# Reading the interface between a minibinder and ribosome-binding factor A

The binder covers a surface of Enterobacterales ribosome-binding factor A made of an N-terminal helix, several strands and a C-terminal helix, where hydrophobic side chains lie among charged ones.

Target: MVDYLYRQLKIANELKRQISNILQQNISDPRINKFITVTDLLILKDLSFAKIFIMLPYKEEISNNLKETIHYLNNTTGYIRYILKKRILLHNIPKLIFYPDFSLERGRYISNIIKNILKKNM

Starting three-helix binder: MSKDEMLAQAFKKATRLSAMAEPEIDDMKLALDYVTVIEMILNEFEAKDPGSKDFQEAKYQAAIFRVEFRAKLAELRAQ

Predicted structure:
Amino acid sequence: MVDYLYRQLKIANELKRQISNILQQNISDPRINKFITVTDLLILKDLSFAKIFIMLPYKEEISNNLKETIHYLNNTTGYIRYILKKRILLHNIPKLIFYPDFSLERGRYISNIIKNILKKNM
Amino acid sequence: MSKDEMLAQAFKKATRLSAMAEPEIDDMKLALDYVTVIEMILNEFEAKDPGSKDFQEAKYQAAIFRVEFRAKLAELRAQ
């Protein structure tokens, strides 16, 4: 019942790479496109939505720019999907939704556990 | 994709999903599927190295995720 996740992760990794590139190369707002980091991308089982997590440098987060950046990106999803359709060989590109990334401490702890496991398994 | 890469990615996704401010039912269903993959892979790895403290900690964290996601899913379904 979970075999689909292998395919979903492969697609998510490609979408993350392409969307990161689009935000740097194809979005012309000088306040925004230089500082956006795509930290993660999740795809629903039926490929209906791709949920994209972003963060800004600490300075920009203090100034409330993250909320404005998320709003801007969610209003440009049609343009981003248009570019993706030219680059990716998916029959149906998922609808895009951008979210702020607020996960830090737990992610670091779990990352360390997994790093230790994979080092031993090698 | 190797099982090593899958384990790392599945844990990363589960952690991301646990941090969502306003998850939806389909997010929690996806999260539970990621926990299932984590548990399957960890069981295979533990068979090769029983008693590893690192595998036990990882299994514990996966169990905590499952409890969290099941509770959130039940909460969302009750709305």

All structures here are computed, and every effect on binding is a prediction drawn from them, not a measurement. Each step edits the template, meaning the best design so far.

## Step 1: glutamate in place of Asp4

The binder's Asp4, in helix 1, rests against target Leu118. Per the model, glutamate probably leaves recognition intact, so the template stays. The longer side chain also reaches target Met122, to no evident benefit.

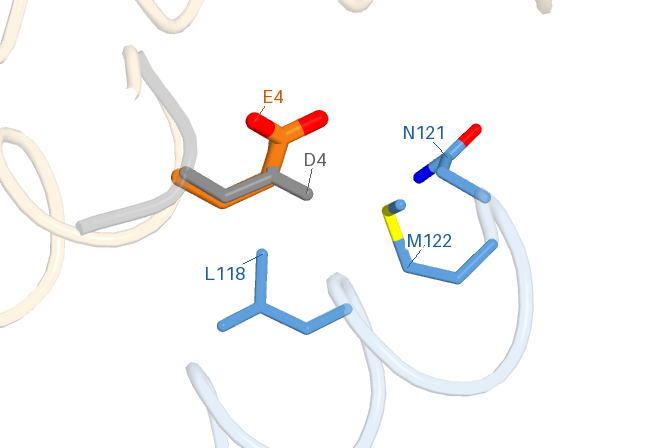
Glutamate (orange) in place of Asp4 (gray), with target Leu118, Asn121 and Met122 (blue). The close-ups each come from a single predicted structure, whose polar contacts are dashed; the text goes by what most predictions agree on, which may be fewer bonds.

## Step 2: tyrosine in place of Phe45, isoleucine in place of Phe55

Binder Phe45 (helix 2) touches target Asn121, and Phe55 (helix 3) touches target Ile117. Modelled in complex, this variant is seemingly a stronger binder and becomes the template. Both new residues meet Ile117, perhaps fitting around it better, though neither can be credited alone.

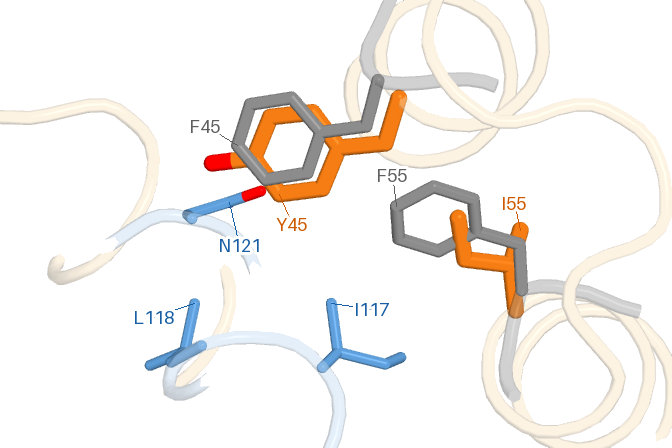
Tyrosine and isoleucine in place of Phe45 and Phe55, with target Ile117 and Asn121.

## Step 3: arginine in place of Leu30

Binder Leu30, in helix 2, lies against target Leu44. After this edit, predicted affinity is far lower, and leucine stays. Arginine meets target Lys45 instead, while binder Asp26 and Asp33 lose packing contacts. A positive charge beside lysine may unsettle this helix's fit.

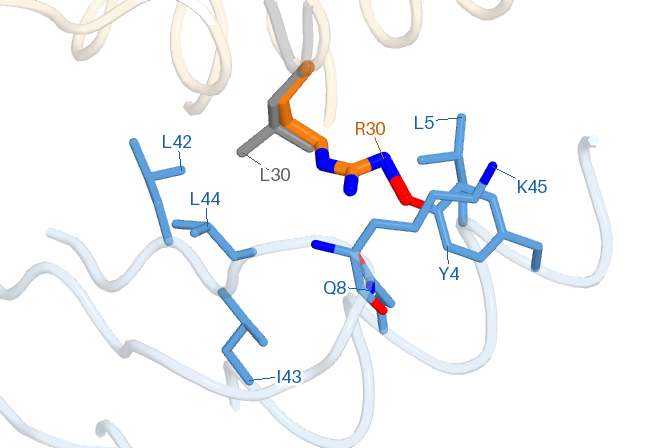
Arginine in place of Leu30, with target Leu44 and Lys45.

## Step 4: valine in place of Tyr34

From helix 2, Tyr34 covers target Leu5 and Leu9. Carrying valine, the binder is predicted to interact far more weakly than the template, which stands. Valine only grazes Leu5 and is probably too short to cover this hydrophobic patch.

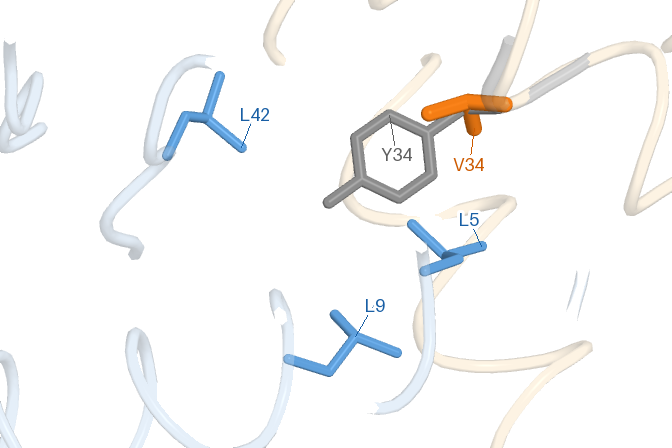
Valine in place of Tyr34, with target Leu5, Leu9 and Leu42.

## Step 5: isoleucine in place of Ala19

Ala19 ends binder helix 1, against target Ser103. Per the model, isoleucine probably impairs recognition, so it is dropped. Its contact shifts to target Leu104, suggesting that a bulky residue cannot sit where alanine does.

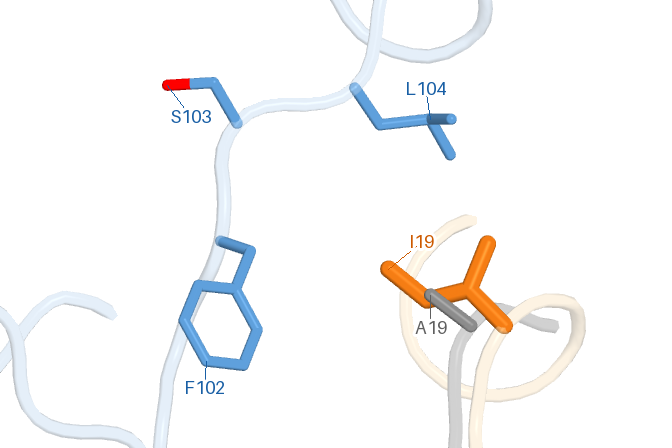
Isoleucine in place of Ala19, with target Ser103 and Leu104.

## Step 6: lysine in place of Glu57, histidine in place of Phe65

In binder helix 3, Glu57 hydrogen-bonds to target Tyr109 and touches Ile113, while Phe65 contacts target Arg106 and Ile110. The modelled variant is seemingly no different as a binder and is not kept. Lysine retains only Ile113 and histidine has no stable partner, so the lost contacts appear dispensable.

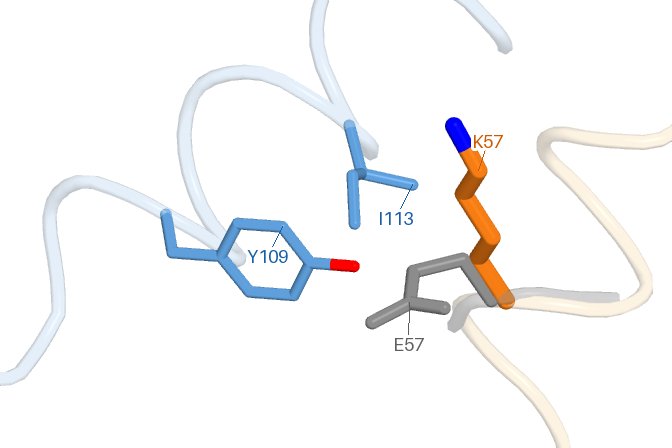
Lysine in place of Glu57, with target Tyr109 and Ile113.

## Step 7: proline in place of Met1, aspartate in place of Ile64

The binder's N-terminal Met1 touches target Leu9, and Ile64 (helix 3) grazes target Arg106. After both edits, predicted affinity is higher, making this the template. Proline contacts target Tyr6 and Leu9, aspartate forms a salt bridge with Arg106, and binder Glu5 hydrogen-bonds to target Asn13. Any of these might contribute.

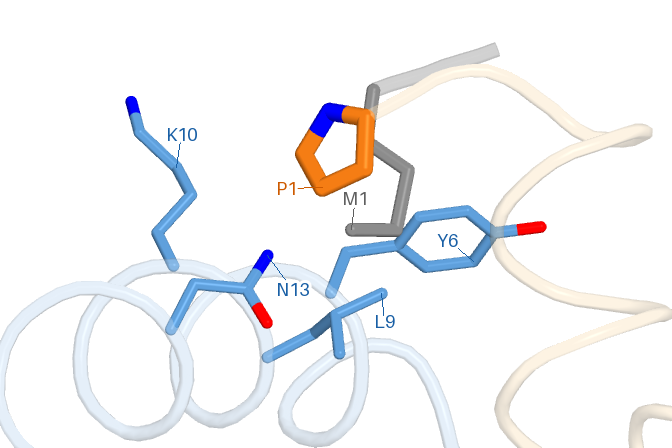
Proline in place of Met1, with target Tyr6, Leu9 and Asn13.

## Step 8: glutamate in place of both Gln61 and Asp64

In binder helix 3, Gln61 meets target Tyr109 and Ile110, and Asp64 pairs with target Arg106. Carrying both glutamates, the binder is expected to match the template, which stays. Glu61 keeps only Tyr109 and Glu64 loses the salt bridge, suggesting that this bridge matters little.

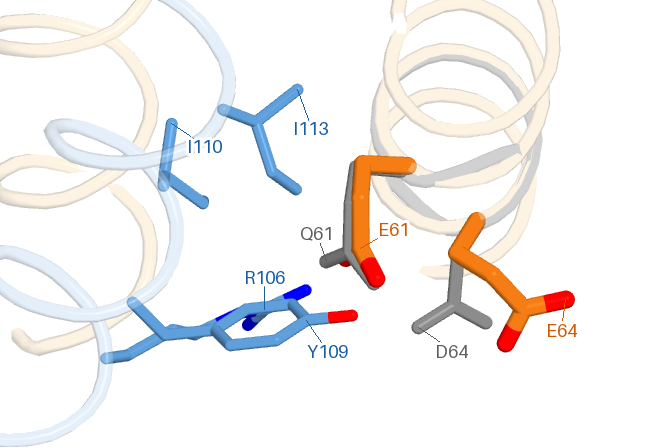
Glutamates in place of Gln61 and Asp64, with target Arg106, Tyr109 and Ile110.

## Step 9: isoleucine in place of Arg16

Arg16, in binder helix 1, touches target Thr39, Asp40, Phe53 and Asp101, forming salt bridges with both aspartates. Per the model, isoleucine probably enhances recognition, and it joins the template. It loses the bridges but still contacts Asp40, Phe53 and Asp101, while binder Lys12 gains a hydrogen bond to the Thr39 backbone. Burying charge is costly, so a compact hydrophobic residue may suit the space beside Phe53 better.

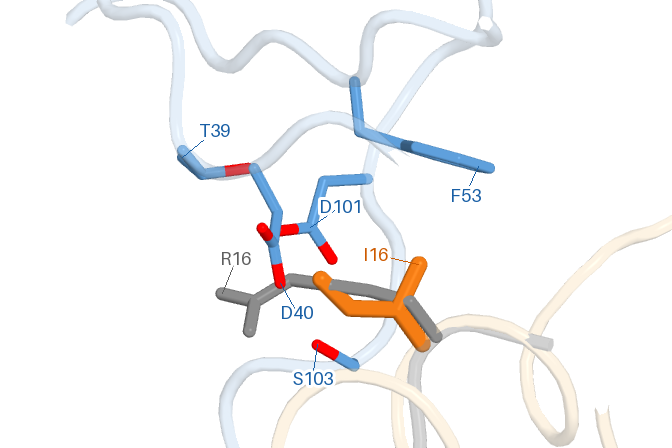
Isoleucine in place of Arg16, with target Asp40, Phe53 and Asp101.

## Step 10: phenylalanine in place of Ile55, tyrosine in place of Phe65

Binder Ile55 touches target Ile117, and binder Phe65 touches target Arg106 and Ile110. Modelled with the target, this variant seemingly binds no differently and is set aside. Phenylalanine keeps the Ile117 contact, while tyrosine exchanges Ile110 for a hydrogen bond to Arg106, perhaps an even trade.

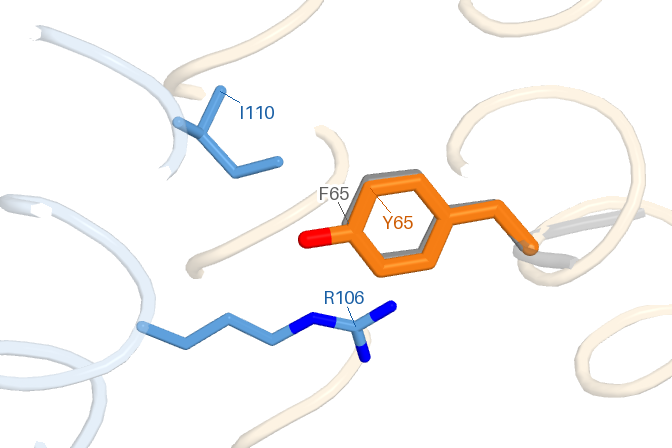
Tyrosine in place of Phe65, with target Arg106 and Ile110.

## Step 11: methionine in place of Pro1, isoleucine in place of Asp64

Binder Pro1 now contacts target Tyr6, Leu9 and Lys10, while binder Asp64 only brushes target Arg106. After both reversions, predicted affinity is about the same, so the template holds. Methionine touches just Leu9, and isoleucine grazes Arg106. The gain in step 7 may therefore depend on the surrounding sequence.

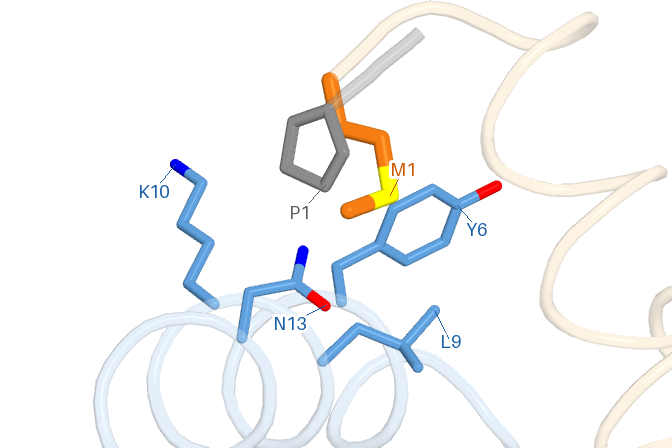
Methionine in place of Pro1, with target Tyr6, Leu9 and Lys10.

## Step 12: serine in place of Ala19, phenylalanine in place of Tyr34

Binder Ala19 sits against target Phe102 and Ser103, and binder Tyr34 against target Leu5. Carrying both edits, the binder is predicted to match the template, which remains. These contacts all persist, suggesting that smallness matters at 19 and the ring, more than its hydroxyl, at 34.

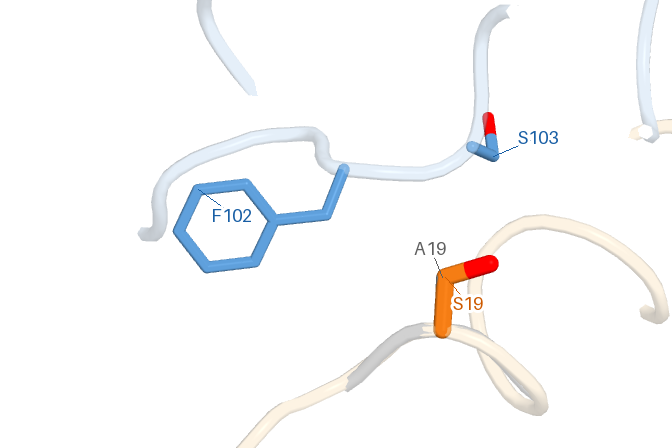
Serine in place of Ala19, with target Phe102 and Ser103.

## Step 13: leucine in place of both Tyr45 and Glu68

Binder Tyr45 touches target Ile117, and Glu68 (helix 3) forms a salt bridge with target Arg106. Per the model, the leucines probably leave recognition intact; neither is kept. Leu45 only skims target Ile117 and Asn121, and Leu68 makes no lasting contact, so both positions look forgiving.

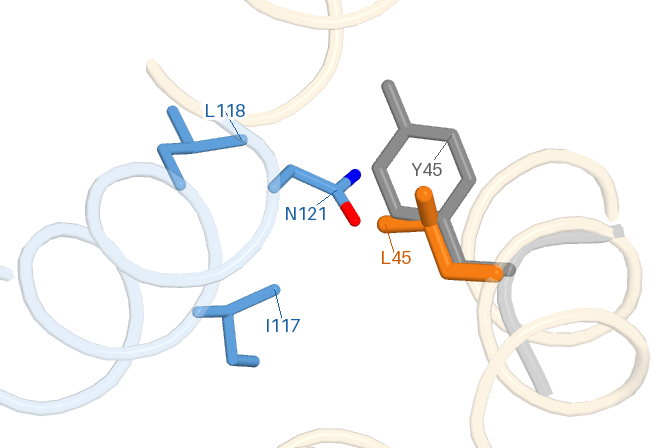
Leucine in place of Tyr45, with target Ile117 and Asn121.

## Step 14: isoleucine in place of Leu17, threonine in place of Ser18

In binder helix 1, Leu17 meets target Leu42, and Ser18 hydrogen-bonds to target Arg106. The modelled variant seemingly binds equally well, leaving the template unchanged. Isoleucine preserves the hydrophobic contact, while threonine loses an apparently expendable hydrogen bond.

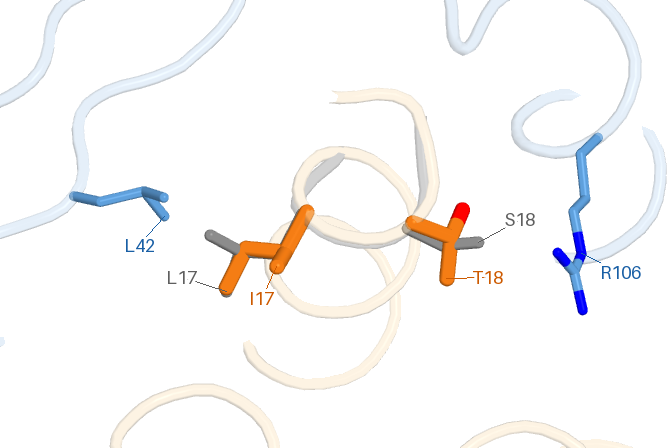
Isoleucine and threonine in place of Leu17 and Ser18, with target Leu42 and Arg106.

## Step 15: glutamate in place of Asp27

Asp27, in binder helix 2, forms a salt bridge with target Lys51. After this edit, predicted affinity is lower, and aspartate stays. The bridge survives, so local contacts do not explain the drop. Lost contacts at binder Glu5 and Ile16 may reflect a shifted fit.

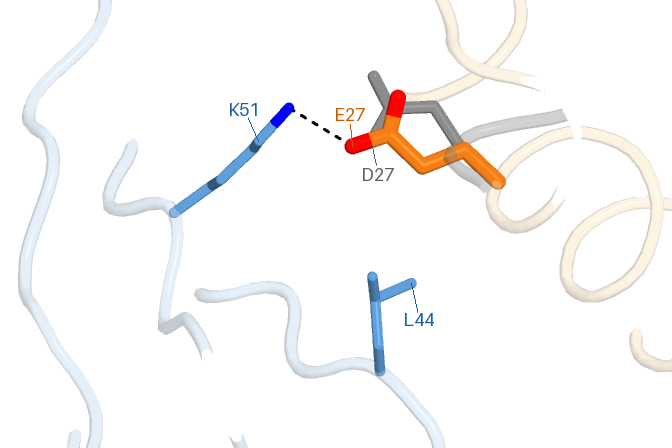
Glutamate in place of Asp27, with target Leu44 and Lys51.

## Step 16: methionine in place of Val37

Val37, in binder helix 2, touches target Val2, Leu5 and Tyr6. Carrying methionine, the binder is expected to match the template, so valine remains. Methionine trades Val2 for target Leu9 as binder Pro1 loses contacts there, possibly just redistributing the packing.

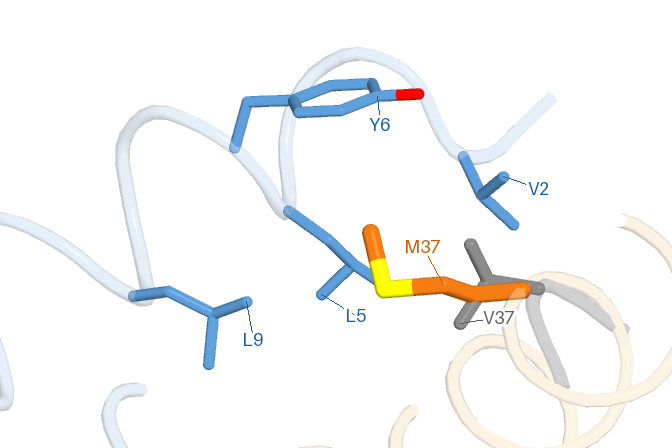
Methionine in place of Val37, with target Val2, Leu5, Tyr6 and Leu9.

## What this target wants

The best design is the template from step 9, carrying Pro1, Ile16, Tyr45, Ile55 and Asp64. Its interface is confidently modelled, and its predicted binding is far better than the starting design's.

Best design: PSKDEMLAQAFKKATILSAMAEPEIDDMKLALDYVTVIEMILNEYEAKDPGSKDIQEAKYQAADFRVEFRAKLAELRAQ

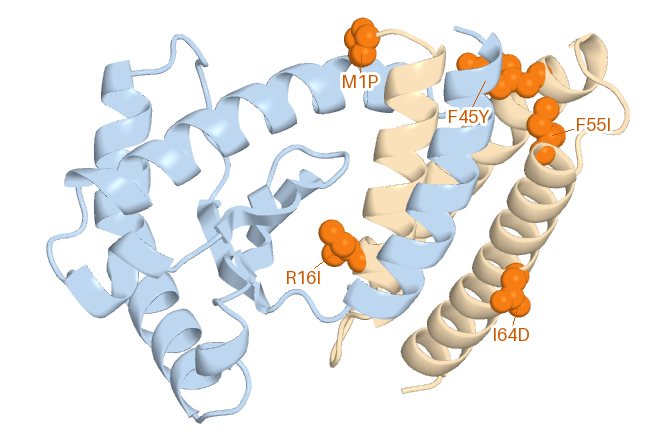
The final complex, with the target pale blue, the binder pale orange and side chains that differ from the start as orange spheres.

The predictions favor well-fitted hydrophobic side chains on binder helices 1 and 2: isoleucine at 16 beside target Phe53, an aromatic ring at 34 against target Leu5, and leucine over arginine at 30. They also favor a small residue at 19 against target Ser103, and aspartate at 27 opposite target Lys51. Binder helix 3 lines the target's C-terminal helix but tolerates varied side chains, and its salt bridges to target Arg106 appear optional.

The edits to avoid, by these predictions, are above all arginine at 30 and valine at 34, followed by isoleucine at 19 and glutamate at 27.